Client: What surface does this nanobody cover on its target, the DafA protein from Desulfovibrionaceae?

The target sequence is MEIKHIVIAGSLPARSERLSLAQVQELTGLDSAVVGELIELGWITPERTTSEAFLFRSRDVYRLRKLDRIKRDFELPLLGASIVVDLLERIEYLEGKVNELHRLL

The starting nanobody is EVQLVESGGGLVQPGGSLTLSCAASGSISFVGTMAWYRQAPGKKRELVAGISFGGDTNYMDSVKGRFTISRDNAKNSVYLQMNSLRAEDTAVYYCAALGLVGGTYGRYWGQGTLVTVSS

Consultant: It covers a largely helical surface and an adjoining loop, where hydrophobic side chains and exposed backbone lie among acidic residues and arginines. Every structure and verdict on binding here comes from prediction, and none from measurement. Numbering runs sequentially along each chain, without an antibody scheme. Each mutant is compared with the parent sequence, meaning the best design up to that point.

Client: How does S29F+G103L fare?

Consultant: It is predicted to be advantageous, and it becomes the parent sequence. In CDR1, Ser29 only grazes target Arg90, whereas Phe29 makes a backbone hydrogen bond to it. Position 103 in CDR3 has no lasting target contact as glycine or leucine. The mutations arrive together, so neither can take the credit.

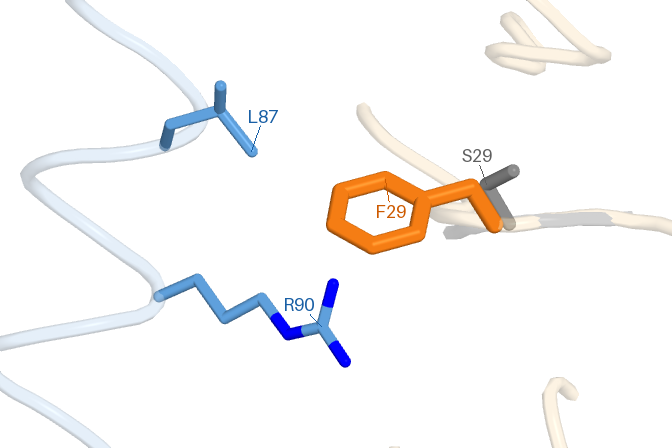
S29F is shown near target Leu87 and Arg90, with the old side chain gray, the new one orange and target residues blue. Each close-up shows one of several predicted models, with close polar atoms joined by dashes; the text follows the consensus of the predictions, so the two can differ.

Client: What about F30M, next door?

Consultant: That is a predicted loss. The binder's Phe30 rests against target Asp86, Leu87 and Arg90, while methionine offers just a backbone hydrogen bond to Arg90. Hydrogen bonds from binder Phe29 and Thr33 also disappear. The flat ring probably fits this helix face better than a flexible chain.

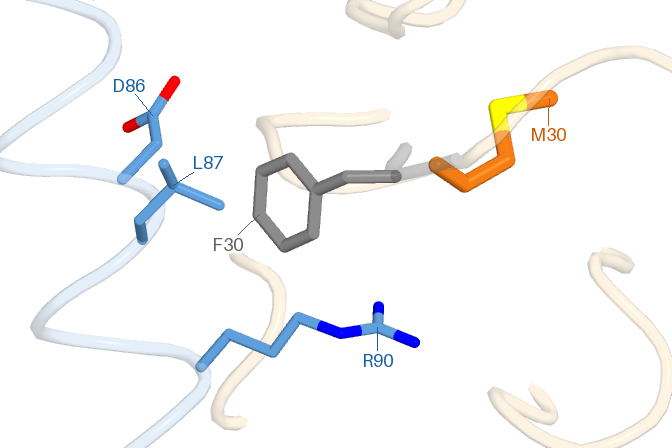
F30M is shown with target Asp86, Leu87 and Arg90.

Client: And N58Q, in CDR2?

Consultant: It is predicted to be severely damaging. Binder Asn58 lies against target Thr45 and hydrogen bonds to its backbone and to target Asp60. Glutamine instead leans on target Arg57, and binder Thr33 loses its bond to the target's Trp43 backbone. In this parent sequence, an extra methylene seems to carry the amide past its partners.

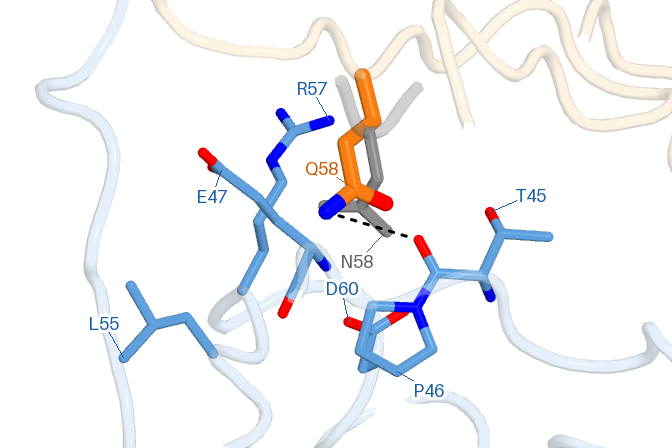
N58Q is shown with target Thr45, Arg57 and Asp60.

Client: What happens with F53R+G54D+N58P?

Consultant: The predicted loss is large. In the parent's CDR2, Phe53 lies against target Glu89, Arg90 and Tyr93, Gly54 skims Glu89, and Asn58 bonds to Thr45 and Asp60. The mutant cannot be placed reliably, so its contacts are unknown. Losing the ring, putting an acid near Glu89 or removing the amide could each contribute.

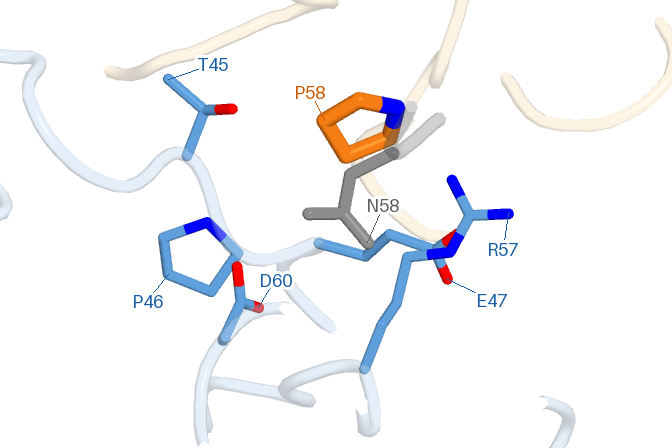
N58P is shown with target Thr45, Arg57 and Asp60.

Client: How about L98Q+Y105H, in CDR3?

Consultant: This pair is predicted to be very damaging, with no dependable binding pose. Binder Leu98 normally meets target Leu41 and Trp43, while Tyr105 covers target Leu79, Ile83 and Asp86 and hydrogen bonds to that aspartate. More polar replacements probably suit these largely hydrophobic patches poorly, though their effects cannot be separated.

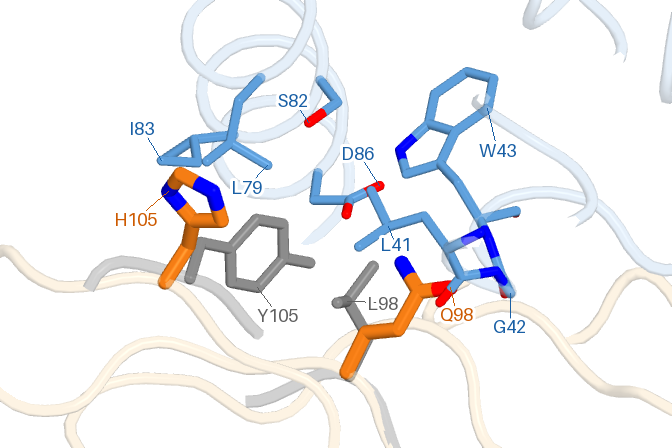
L98Q+Y105H is overlaid on the parent's pose, near target Leu41, Trp43, Leu79, Ile83 and Asp86.

Client: What does T33R do?

Consultant: It brings a predicted gain and joins the parent sequence. Thr33 in CDR1 touches target Gly42 and bonds to the Trp43 backbone. Arginine instead lies along target Thr45 and hydrogen bonds to it, despite the nearby positive charges of target Arg57 and Arg63.

Other binder residues adjust: Asp56 switches its salt bridge from target Arg59 to Arg57, Asn58 trades packing against Thr45 for a hydrogen bond, and Met60 meets target Glu47 as Lys64 loses its salt bridge there. Better engagement of Thr45 plausibly outweighs the repulsion.

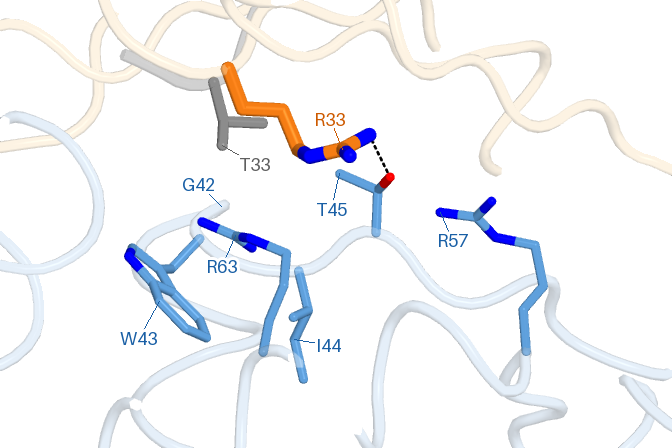
T33R is shown with target Gly42, Trp43, Thr45, Arg57 and Arg63.

Client: And G32P+R33T+T57A?

Consultant: The combination is predicted to be damaging. Binder Thr33 only brushes the target loop, giving up arginine's bond to Thr45. Binder Pro32 gains packing against target Asp86 while Tyr105 loses it. Binder Ala57 keeps the backbone bond to target Arg57, and Asp56 gains a salt bridge to target Arg59. Losing Arg33 is a likely cause, though it is not isolated here.

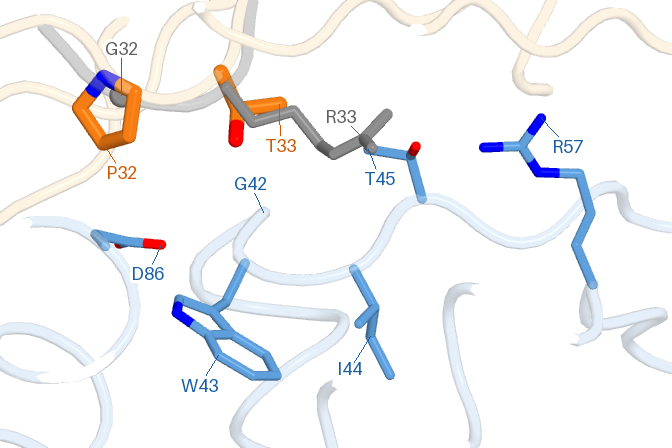
G32P+R33T is shown with target Gly42, Trp43, Thr45 and Asp86.

Client: What comes of G50E+D56Y+R107Y?

Consultant: A large predicted loss, and no trustworthy pose. In the parent's CDR2, Gly50 sits just by target Thr45, and Asp56 pairs with target Arg57 and touches Arg59. Arg107 in CDR3 bonds to the backbone of target Ile39 and Glu40 and rests on Leu41 and Gly42. Crowding at position 50 or the loss of either charged side chain could be responsible.

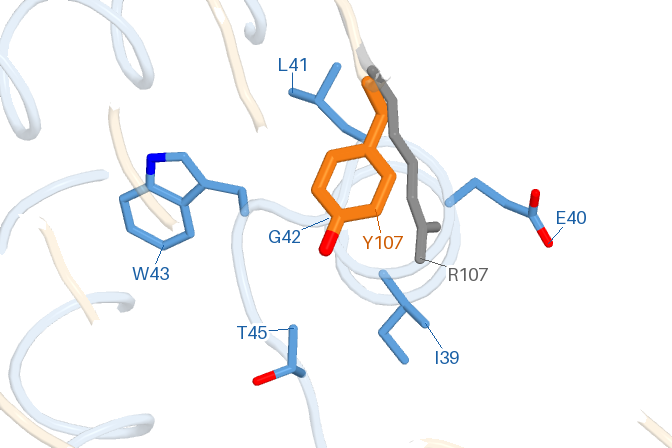
R107Y is overlaid on the parent's pose, near target Ile39, Glu40, Leu41 and Gly42.

Client: How does R33P compare?

Consultant: Proline is predicted to be damaging. It touches target Trp43 but cannot donate arginine's hydrogen bond to Thr45, which may explain the result. Binder Lys64 regains its salt bridge with target Glu47, but Met60 loses its packing there, as does binder Tyr105 at target Asp86.

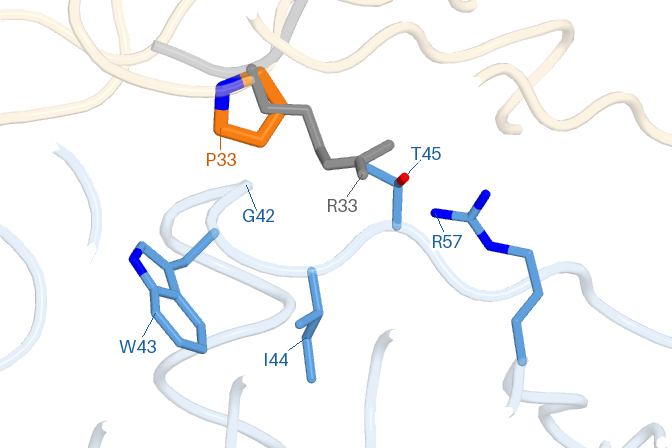
R33P is shown with target Trp43, Thr45 and Arg57.

Client: What about F29Y+F30L+L100K?

Consultant: The predicted loss is severe, and the mutant's placement is uncertain. In the parent, Phe29 bonds through its backbone to target Arg90, Phe30 covers Asp86, Leu87 and Arg90, and Leu100 in CDR3 touches target Ile83. Removing the Phe30 ring and putting a charge beside Ile83 are both plausible costs.

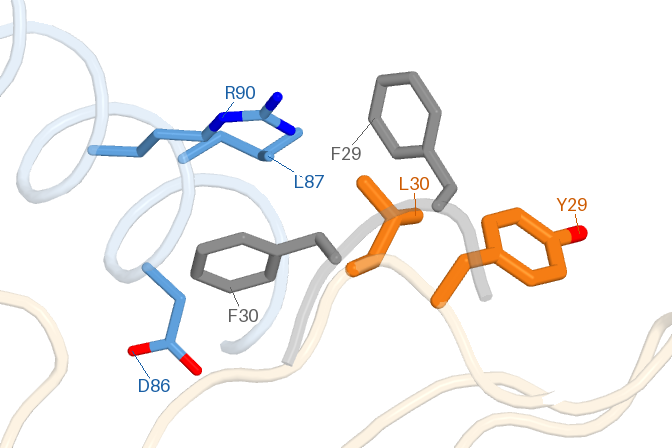
F29Y+F30L is overlaid on the parent's pose, near target Asp86, Leu87 and Arg90.

Client: What does N58Q do in the current parent sequence?

Consultant: Here it is predicted to be tolerated, with no real change, so Asn58 stays. Both amides hydrogen bond to target Thr45, including its backbone, and lean on target Arg57, although binder Met60 slips off target Glu47. The two parents differ only by T33R, which suggests that Arg33 creates an arrangement with room for the longer amide.

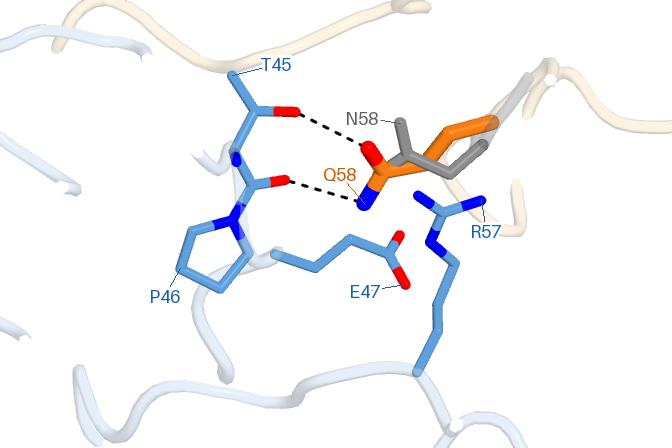
N58Q is shown with target Thr45, Pro46, Glu47 and Arg57.

Client: And F29T?

Consultant: There is neither a predicted gain nor a loss, and the parent keeps Phe29. Threonine gives up the backbone bond to target Arg90 and only grazes that residue. Apparently neither that bond nor the ring is essential here.

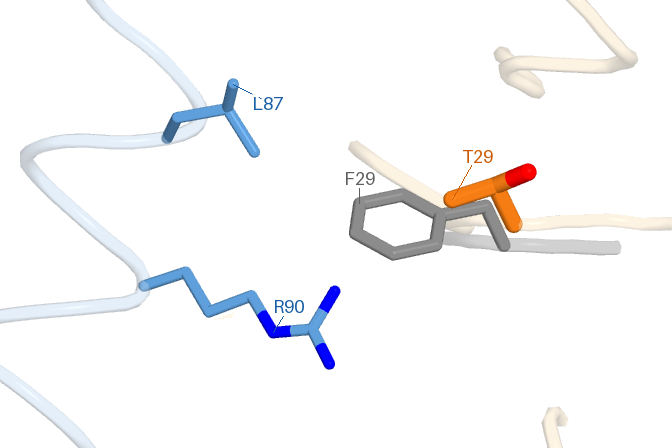
F29T is shown with target Leu87 and Arg90.

Client: How does Y105L fare?

Consultant: It is predicted to be highly damaging, leaving no reliable pose. Binder Tyr105 combines packing across target Leu79, Ile83 and Asp86 with a hydrogen bond to Asp86. Leucine has neither ring nor hydroxyl, so hydrophobicity alone appears insufficient.

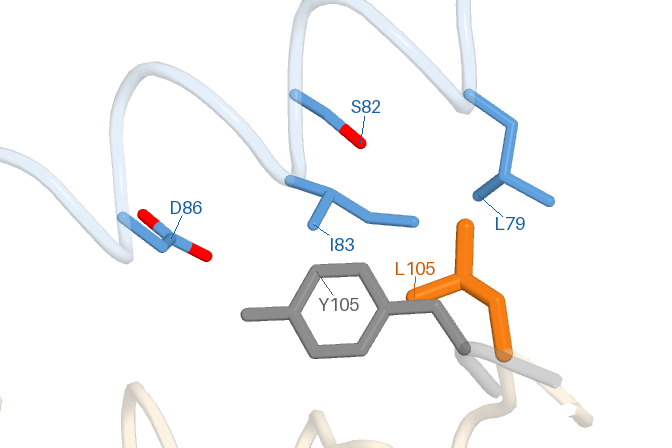
Y105L is overlaid on the parent's pose, near target Leu79, Ser82, Ile83 and Asp86.

Client: What follows from F29S+F30L+R33S?

Consultant: A large predicted loss, as CDR1 mostly lets go. Ser29 has no stable contact, Leu30 merely brushes target Arg90, and Ser33 skims target Gly42 and Trp43 without holding Thr45. Binder Met60 and Tyr105 also lose packing against target Glu47 and Asp86, respectively. The smaller side chains probably cannot span the same gaps.

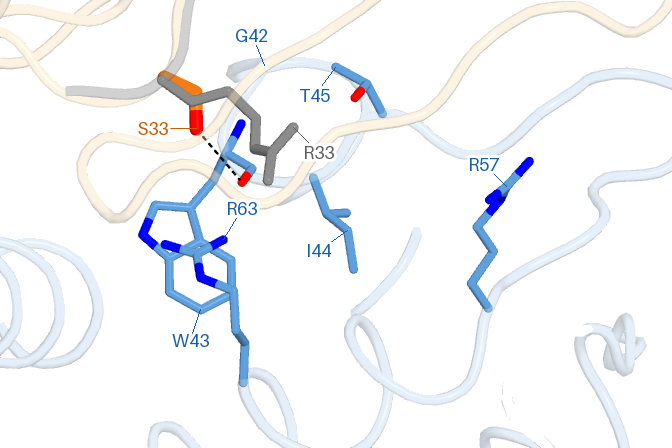
R33S is shown with target Gly42, Trp43 and Thr45.

Client: What about Y105N?

Consultant: Asparagine is predicted to be severely damaging, and no clear pose emerges. It can donate a hydrogen bond, but is probably too short and polar to cover target Leu79 and Ile83 while reaching Asp86 as tyrosine does.

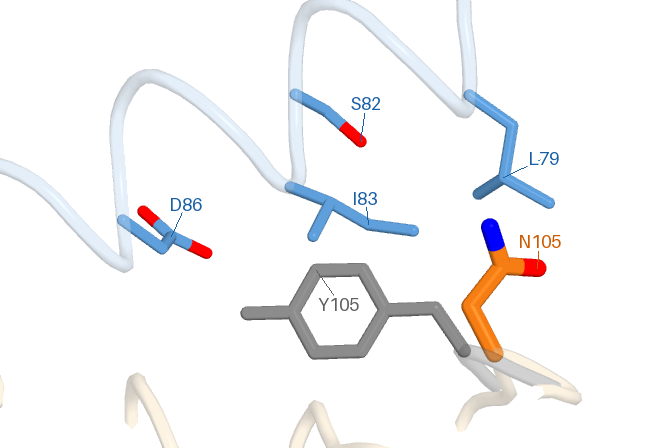
Y105N is overlaid on the parent's pose, near target Leu79, Ile83 and Asp86.

Client: And Y105D?

Consultant: Again the predicted loss is large, with no credible placement. Aspartate removes the ring that covers target Leu79 and Ile83, and would put a negative charge near target Asp86, probably replacing a hydrogen bond with repulsion.

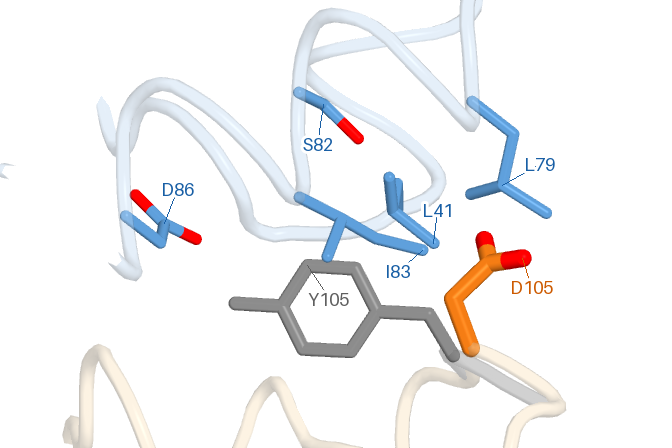
Y105D is overlaid on the parent's pose, near target Leu41, Leu79, Ile83 and Asp86.

Client: How does G32P+S52D turn out?

Consultant: It is predicted to be tolerated, about level with the parent, and is not kept. In CDR2, Ser52 hydrogen bonds to target Glu89, whereas Asp52 forms a salt bridge with target Arg59, as binder Asp56 now does too. Binder Phe53 gains contact with Glu89. Unlike glycine, Pro32 touches target Asp86, but binder Tyr105 loses its packing there. These changes may cancel out.

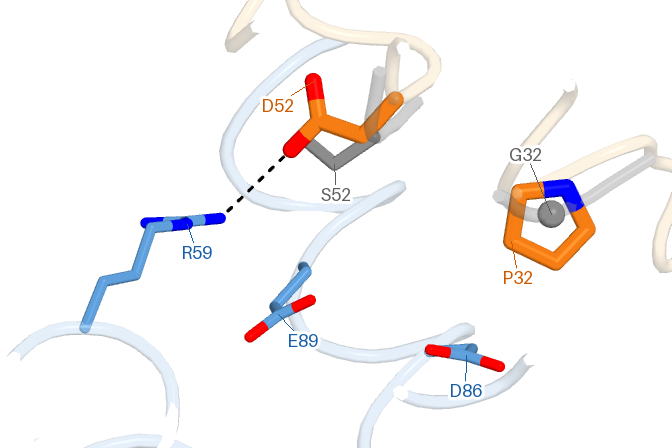
G32P+S52D is shown with target Arg59, Asp86 and Glu89.

Client: What about V31I+S52D+G99I?

Consultant: This mutant is predicted to be advantageous and becomes the parent sequence. Binder Asp52 exchanges serine's bond to target Glu89 for a salt bridge with target Arg59, though it remains near Glu89's negative charge. Binder Asp56 also pairs with Arg59. Positions 31 in CDR1 and 99 in CDR3 make no persistent target contact before or after, so the contacts do not settle which mutation matters.

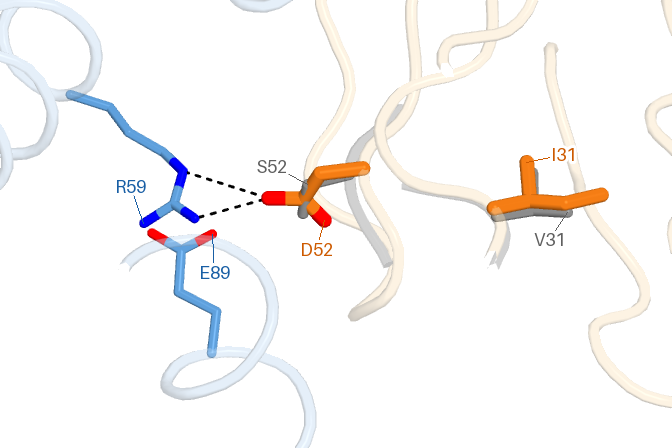
V31I+S52D is shown with target Arg59 and Glu89.

Client: And D52G+Y59A?

Consultant: The pair is predicted to be tolerated, with little change, and is not carried forward. Glycine gives up the salt bridge to target Arg59. The binder's own position 59, in CDR2, only grazes target Glu47 as tyrosine or alanine, while framework Leu47 gains contact with that glutamate. The Asp52 salt bridge therefore looks dispensable, at least in this combination.

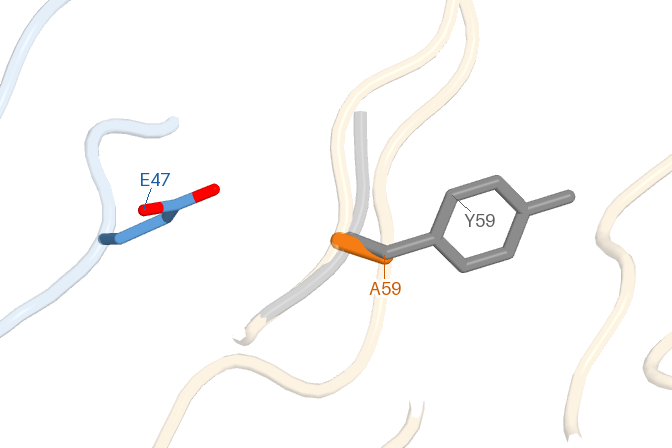
Y59A is shown with target Glu47.

Client: Which design comes out best overall?

Consultant: The one carrying S29F+V31I+T33R+S52D+G99I+G103L, a large predicted gain over the start, with a confidently modelled interface.

Its sequence is EVQLVESGGGLVQPGGSLTLSCAASGSIFFIGRMAWYRQAPGKKRELVAGIDFGGDTNYMDSVKGRFTISRDNAKNSVYLQMNSLRAEDTAVYYCAALILVGLTYGRYWGQGTLVTVSS

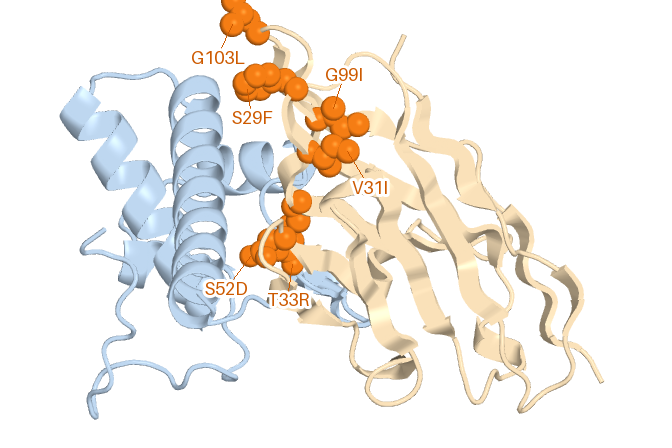
The whole final complex is shown with the target pale blue, the binder pale orange and side chains that differ from the start as orange spheres.

Client: So what does this target want from a binder?

Consultant: The predictions favor aromatic side chains along the target helix from Leu79 to Tyr93. The clearest case is binder Tyr105, whose ring and hydroxyl are not matched by leucine, asparagine or aspartate. Phe30 is preferred to methionine, and Phe53 covers target Arg90 and Tyr93, though it changes only alongside other mutations.

At target Thr45, they favor hydrogen bonding from a long Arg33 and an amide at binder position 58, where asparagine is the safer choice. The modelled interface also uses acidic Asp56 against target Arg57 and Arg59, hydrophobic Leu98 against target Leu41 and Trp43, Leu100 against target Ile83, and Arg107 against the target's Glu40 backbone. Support for these comes only from combined mutations.

Binder positions 29, 52 and 59 appear more forgiving. The predictions argue against removing the interface rings, shortening Arg33, or putting polar and charged groups onto the target's hydrophobic patches.